# Reshaping a minibinder for bacterial dihydrofolate reductase

The target is a bacterial dihydrofolate reductase, the enzyme that reduces dihydrofolate to tetrahydrofolate.

Target sequence: MPVNLIAAMSLNRVIGKDNKIPWKIPGEQKLFQRITEGHSIVMGRKTFESIGHPLPGRTNIVLSNRKGYSIPGCFVINHFSAVMNDAEKKNIFIIGGEKIFELFLPYADQLYLSIIQKEFEGDAYFPAFSTDDFQVLNEEQVDAMIPYRFIHFKRIRTDCVDG

Starting binder, a helical protein of 91 residues: MFSKFPPRDVRRFAIEVMYELFDYARNTKDPEERAEYENLLRLFDEFFLALLEDESPEEEFEELYKAVKNARNPEFVKKYASRLEELLRSQ

Predicted complex (target, then binder):
């Protein structure tokens, strides 16, 4: 069962500043919705609070061990292994933030990255990874007011298994 | 609690151990070994989640350290106990 990471990030890997996305790019949200529709999305508490509501058409999972924390419309799960064992869905999309990407990146089979073709100042980053560990399955340059490059990576199985 | 180690390094250590335990538990054919690895994974999981919430993880760390020291698998104890003791000495 694949674990997928999906993120929009700057050239310098910024994914956030002050718990907000520092850019606004039309169409990028539609791509995110299209890729994640019908699947489970997994996020940390701070990311959920930044979004402010469950995203429709997806199973919303928030990873937190904060006592008494519950969110109408979401599943709050308090163990890493519970996320990995979500037997009701075949695909799990990790949507952030930085510490949650950091947690799941070592197991990630696929990455869906929108790389904004500009550097931004930020305080949250997508974890560094070696592109040599991944095969590019699809790549698209999208010409927008701020151009972005969408890349679909798949981990090279022999490197991951033999590791 | 771990003032000599950047918080990112403590998280990275926890993540590394969690993945090793997850792999051991999935690959062992011995139910007693599996149960031990799953319990240790749960304790490391709780420790990591305490770090995520910016909580003081002292109780979680103490419970996890005791479990590692008392693990039945001596190779596991040898591998991980000294790494955990290094974190304690940084206090």
């Amino acid at each position: 069962m694949p674990v997928n990471l999906i993120a929009a990030m700057s050239l310098n890997r910024v994914i956030g500043k002050d718990n907000k996305i520092p850019w606004k790019i039309p169409g990028e949200q539609k791509l995110f919705q299209r890729i994640t529709e019908g699947h489970s999305i997994v996020m940390g508490r701070k990311t959920f609070e930044s979004i402010g509501h469950p995203l429709p058409g997806r199973t919303n999972i928030v990873l937190s061990n904060r006592k008494g924390y519950s969110i109408p419309g979401c599943f709050v799960i308090n163990h890493f292994s519970a996320v990995m064992n979500d037997a009701e869905k075949k695909n799990i999309f990790i949507i952030g933030g930085e510490k949650i990407f950091e947690l799941f990146l070592p197991y990630a089979d696929q990455l869906y990255l929108s790389i904004i073709q500009k550097e931004f100042e930020g305080d949250a980053y997508f974890p560094a990874f070696s592109t040599d560990d991944f095969q590019v399955l699809n790549e698209e340059q999208v010409d927008a007011m701020i151009p972005y490059r969408f890349i679909h990576f798949k981990r090279i199985r022999t490197d991951c298994v033999d590791g | 609690m771990f003032s000599k180690f950047p918080p990112r390094d403590v998280r990275r250590f926890a993540i590394e151990v969690m993945y090793e335990l997850f792999d051991y538990a999935r690959n062992t054919k011995d139910p007693e070994e599996r149960a031990e690895y799953e319990n240790l994974l749960r304790l490391f999981d709780e420790f990591f989640l305490a770090l995520l919430e910016d909580e003081s993880p002292e109780e979680e760390f103490e419970e996890l350290y005791k479990a590692v020291k008392n693990a039945r698998n001596p190779e596991f104890v040898k591998k991980y106990a000294s790494r955990l003791e290094e974190l304690l000495r940084s206090q």

The site on the target spans helices and their neighbouring strand and loops. It includes a hydrophobic patch around Phe80, Met84, Leu103 and Tyr107, and the basic residues Arg45, Lys46, Arg66 and Lys99.

All structures and outcomes here are computed, and none is measured. Each mutant is made from, and compared with, the best design so far, called the parent.

## 1. Y19M

Q: Is Y19M a favourable change for binding the target?

A: No, it is predicted to be strongly unfavourable. In the binder's first helix, Tyr19 rests against the target's Phe80, Pro106 and Tyr107 and hydrogen-bonds to the backbone of Leu103. The mutant cannot be placed reliably, so its contacts are unknown. Methionine probably lacks the broad ring and hydrogen-bond donor that suit this patch.

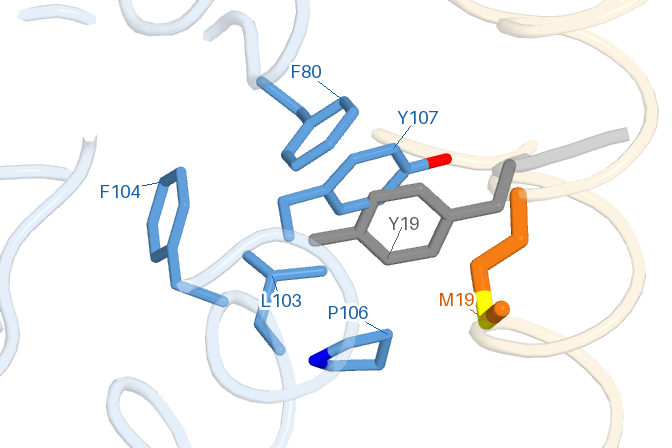
Y19M near target Phe80, Leu103 and Tyr107, with the old side chain gray, the new one orange and target residues blue. Here and below, any dashes link polar atoms that lie close in one sampled model; only those that persist from model to model count as bonds in the text.

## 2. D54A

Q: Is D54A an improvement or a regression over the parent?

A: A predicted regression. Asp54, in the loop after the binder's second helix, forms salt bridges with the target's Lys46 and Lys99. Alanine makes no lasting contact, and the lost charge pairing is the likely cost.

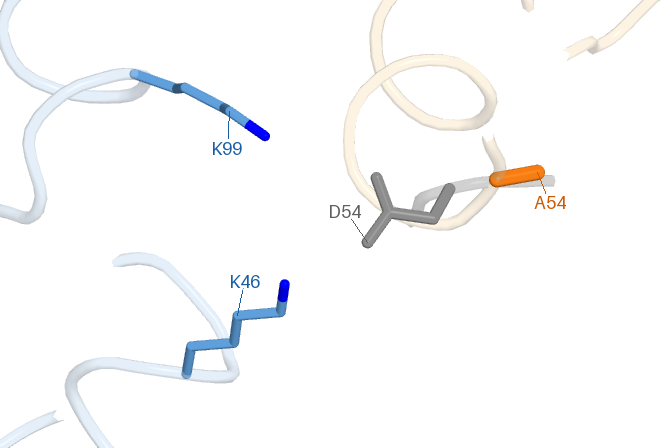
D54A beside target Lys46 and Lys99.

## 3. E53Y

Q: How would you characterise the effect of E53Y?

A: Unfavourable: predicted binding suffers. Glu53, on the binder's second helix, pairs with the target's Arg45 and Arg66 and hydrogen-bonds to Ser64. The tyrosine mutant has no trustworthy modelled position, but a bulky neutral ring seems a poor substitute for an acid among arginines.

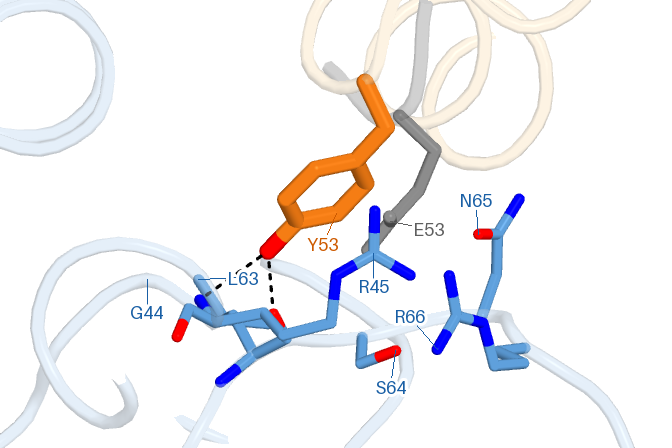
E53Y with target Arg45, Ser64 and Arg66.

## 4. Y19W+L52A

Q: Would you call Y19W+L52A favourable?

A: Yes, strongly so in the prediction, and this mutant becomes the parent. Trp19 keeps the hydrogen bond to the target's Leu103 backbone and the packing on Tyr107, while trading Phe80 and Pro106 for Met84 and Phe104. On the binder's second helix, Leu52 presses against the target's Lys99 and Ile100, which Ala52 only grazes.

Elsewhere, binder Asp23 gains a hydrogen bond to target Tyr107, and binder Arg11 loses its close approach to the like-charged target Lys99. The larger ring may fill its patch better, or the smaller residue may let the helix settle. This mutant alone cannot separate them.

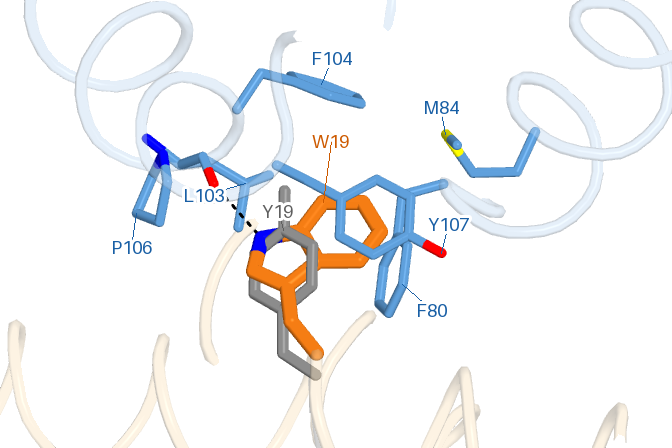
Y19W among target Phe80, Met84, Leu103, Phe104 and Tyr107.

## 5. I15L+M18N

Q: Does I15L+M18N improve on the parent or fall behind it?

A: It falls far behind in predicted binding. On the binder's first helix, Ile15 lies against the target's Glu102, Leu103 and Pro106, and Met18 against Phe80 and Leu103. No dependable arrangement emerges for the mutant. Polar asparagine may suit this greasy surface badly, though leucine's different branching could also matter.

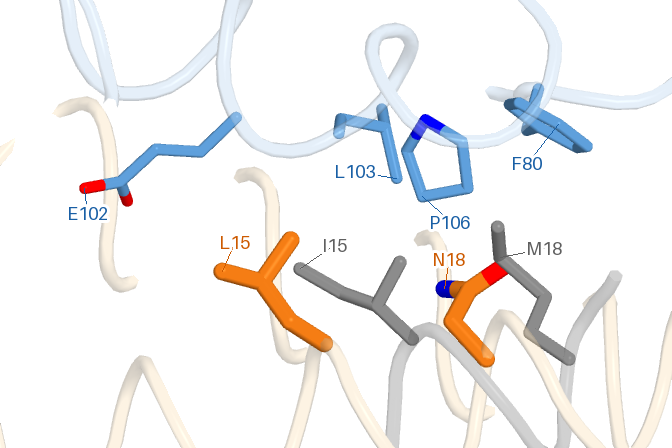
I15L+M18N near target Phe80, Glu102, Leu103 and Pro106.

## 6. R8K+W19M

Q: What effect does R8K+W19M have on binding?

A: Predicted binding suffers greatly. Binder residue 8 only brushes the target's Glu102, whether arginine or lysine. Met19 touches the target's Pro106 and Tyr107 but loses tryptophan's contacts with Met84 and Phe104 and its hydrogen bond to Leu103. Binder Asp23 also lets go of Tyr107. Since Y19M fares badly alone, methionine is the likelier cause.

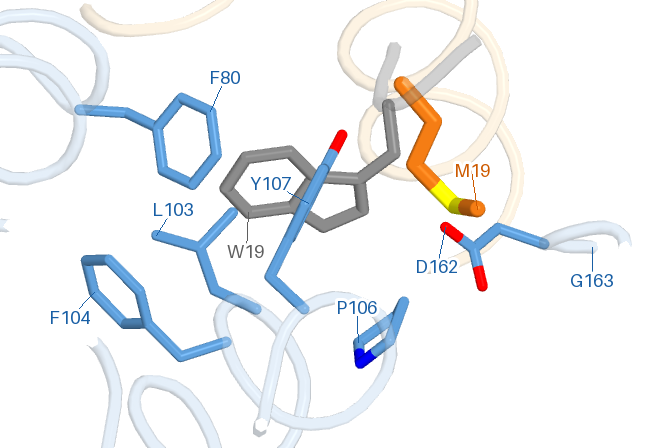
W19M with target Phe80, Leu103, Phe104, Pro106 and Tyr107.

## 7. D45P

Q: Could you say whether D45P is favourable?

A: No, it is computed to be very unfavourable. Asp45, on the binder's second helix, sits against the target's His79 and Phe80 and hydrogen-bonds to the Phe80 backbone. Proline keeps only the packing on Phe80. It has no side-chain acceptor and may also distort the helix.

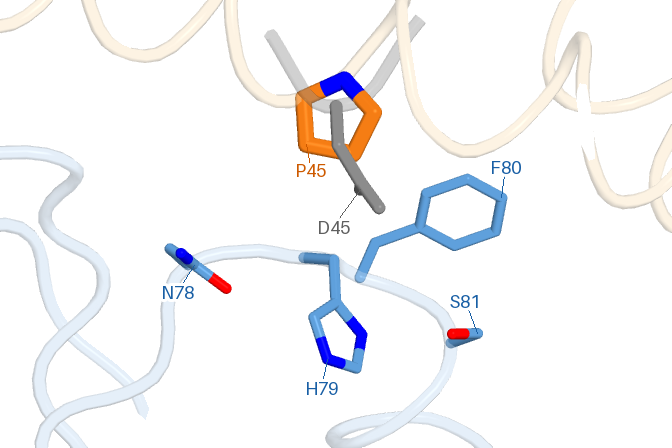
D45P beside target His79, Phe80 and Ser81.

## 8. D45E

Q: Is D45E a step forward or a step back?

A: A predicted step forward, and it is carried into the new parent. Glu45 keeps aspartate's contacts and adds hydrogen bonds to the backbone and side chain of the target's Ser81. The extra methylene probably helps the carboxylate reach the start of this target helix, where exposed backbone amides welcome an acid. The gain comes even though binder Arg11 again approaches target Lys99.

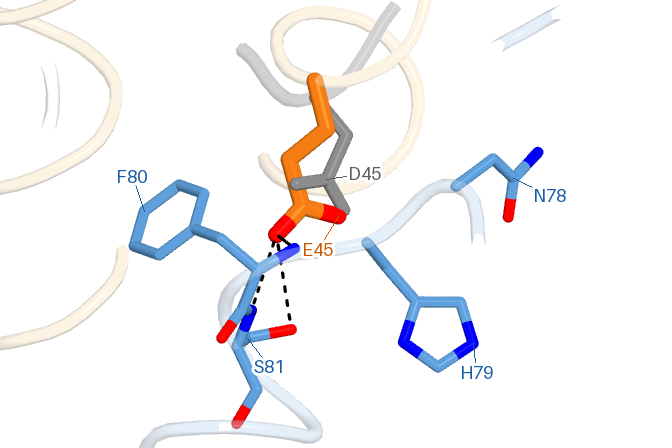
D45E with target Asn78, His79, Phe80 and Ser81.

## 9. W19Y+E38K

Q: How does W19Y+E38K affect binding?

A: It is neutral: predicted binding is about the same, and the parent stays. Tyr19 gives up the target's Met84 and Phe104 and picks up Pro106, keeping Phe80, Tyr107 and the hydrogen bond to Leu103. Residue 38, on the binder's second helix, makes no stable target contact with either charge, which may explain why the reversal is tolerated.

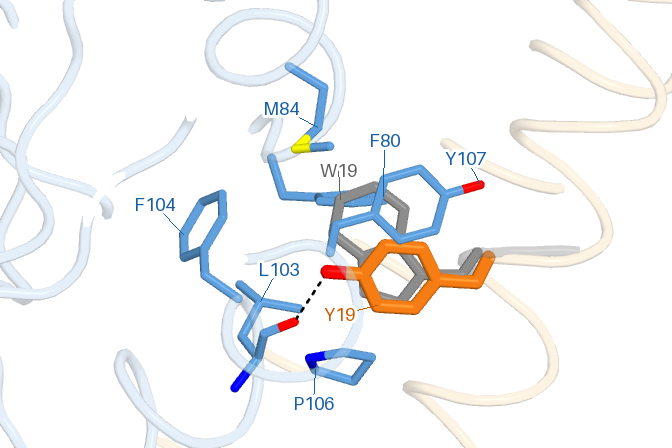
W19Y among target Phe80, Met84, Phe104, Pro106 and Tyr107.

## 10. W19Y

Q: Is W19Y favourable on its own?

A: It is predicted to be neither favourable nor harmful. Tyrosine again covers the target's Phe80, Pro106 and Tyr107 and bonds to the Leu103 backbone, so either ring appears to serve. This hints that L52A contributes much of the gain from Y19W+L52A, although the parent has since acquired Glu45 and L52A is never tested alone.

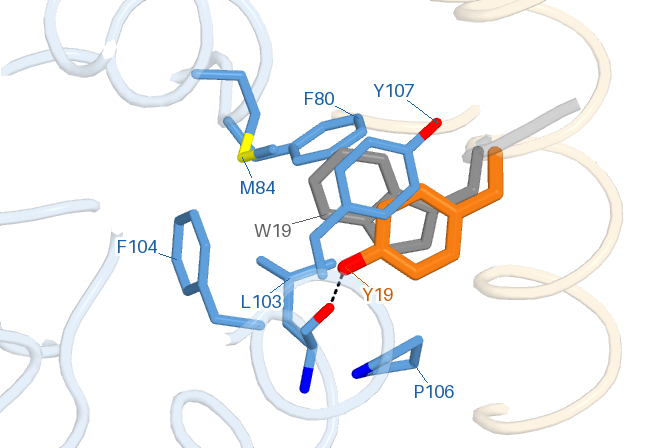
W19Y with target Phe80, Leu103, Pro106 and Tyr107.

## 11. W19Y+E46K

Q: Is W19Y+E46K an improvement or a regression?

A: Neither; it is modelled on par with the parent. Tyr19 makes the same contacts as before. On the binder's second helix, Glu46 leans on the target's Asn65 and hydrogen-bonds to it through its own backbone. Lys46 keeps the packing and loses the bond, at no evident cost.

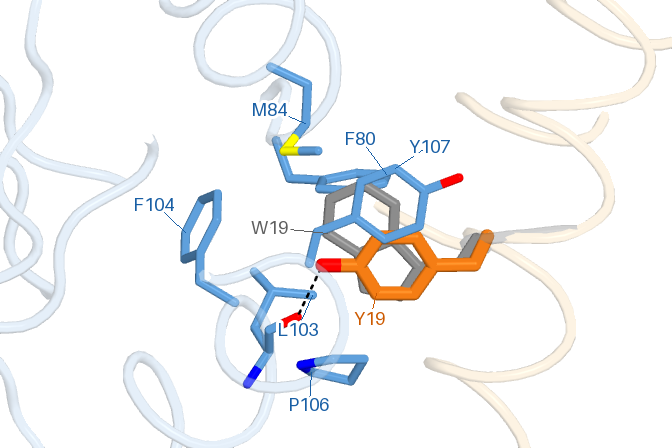
W19Y near target Phe80, Leu103 and Tyr107.

## 12. E46K

Q: How would you describe the effect of E46K by itself?

A: Neutral: computed binding is essentially unaltered, so the parent keeps Glu46. The binder's lysine again rests on the target's Asn65 without the hydrogen bond. That neighbour is uncharged, which may be why either long side chain will do.

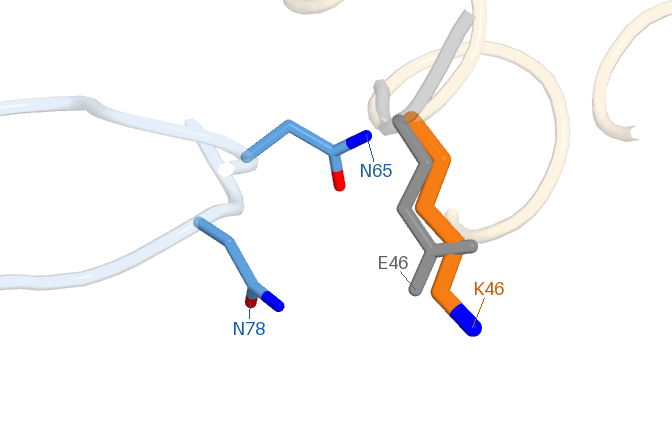
E46K beside target Asn65 and Asn78.

## 13. A52Q+E60H

Q: Does A52Q+E60H favour binding?

A: No, the prediction is much worse. Binder Ala52 contacts the target's Lys99, while Gln52 also reaches Ile100 and hydrogen-bonds to the Leu63 backbone. On the binder's third helix, His60 loses the hydrogen bond that Glu60 makes to target Asn65. Extra contacts evidently do not guarantee a better design. Crowding at 52 would fit the earlier gain when leucine is removed, but the loss at 60 could also be responsible.

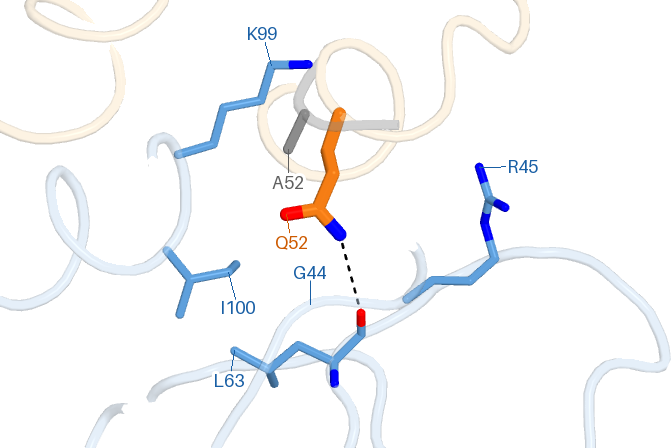
A52Q with target Leu63, Lys99 and Ile100.

## 14. F48N+E53P

Q: Where does F48N+E53P stand against the parent?

A: It is a large predicted regression. On the binder's second helix, Phe48 packs against the target's Lys99 and Leu103. In this parent, Glu53 pairs with target Arg45 and hydrogen-bonds to Ser64 and the Asn65 backbone. The mutant's placement is too uncertain to read contacts from. Losing the ring, losing the acid and putting proline in a helix are all plausible causes.

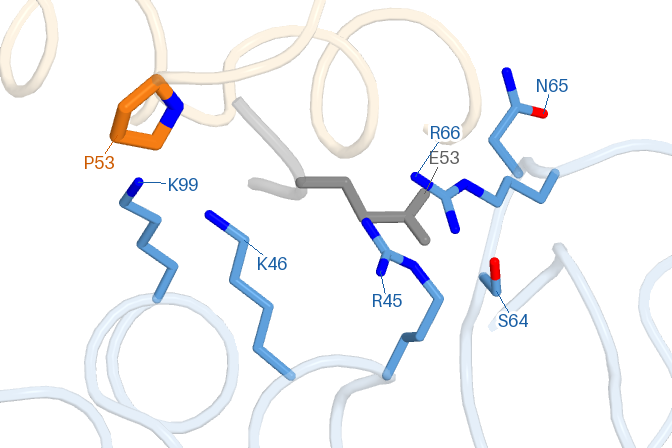
E53P, with the mutant laid onto the parent's pose, near target Arg45, Ser64, Asn65 and Arg66.

## 15. R8N+M18K

Q: What does R8N+M18K do to binding?

A: It is expected to weaken it greatly. Binder Arg8 forms a salt bridge with the target's Glu98 in this parent, and Asn8 makes no persistent contact. Lys18 keeps methionine's contact with target Leu103 but loses Phe80, as do the binder's Trp19 and Leu41. A charge beside this hydrophobic patch may be disruptive, as the asparagine mutant also suggests, but neither replacement at 18 is tested alone.

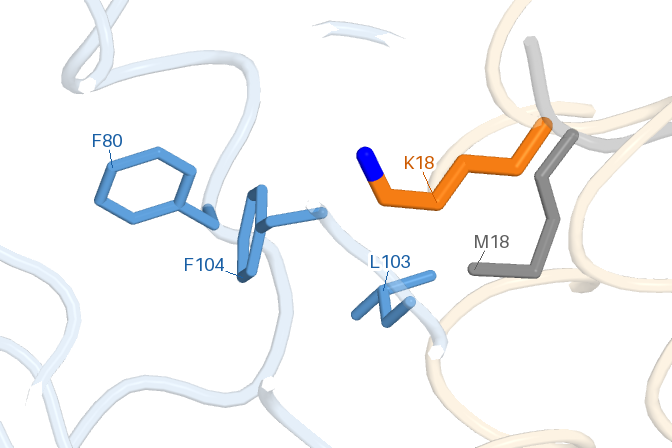
M18K near target Phe80, Leu103 and Phe104.

## What the target wants

The best design is Y19W+D45E+L52A, predicted to bind far better than the start and with a confidently modelled interface.

Final sequence: MFSKFPPRDVRRFAIEVMWELFDYARNTKDPEERAEYENLLRLFEEFFLALAEDESPEEEFEELYKAVKNARNPEFVKKYASRLEELLRSQ

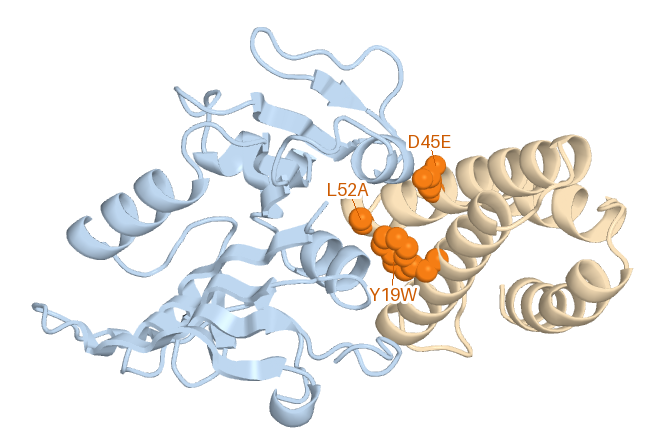
The final complex, with the target pale blue, the binder pale orange and the side chains that differ from the start as orange spheres.

The predictions favour an aromatic hydrogen-bond donor at binder position 19, either tryptophan or tyrosine, over the target's Phe80, Leu103 and Tyr107. They also favour keeping the binder's hydrophobic Ile15, Met18 and Phe48 around target Leu103, though that evidence comes from paired replacements.

Around this core they favour acids on the binder: glutamate at 45 for the target's Phe80 and Ser81, Glu53 for Arg45 and Ser64, and Asp54 for Lys46 and Lys99. A small residue seems to suit binder position 52, while 38 and 46 tolerate charge reversal.

The changes to avoid, on these predictions, are methionine at 19, proline at 45 and loss of the acid at 53 or 54. Polar residues at 18 or 48 and bulk at 52 are also suspect, with less certainty.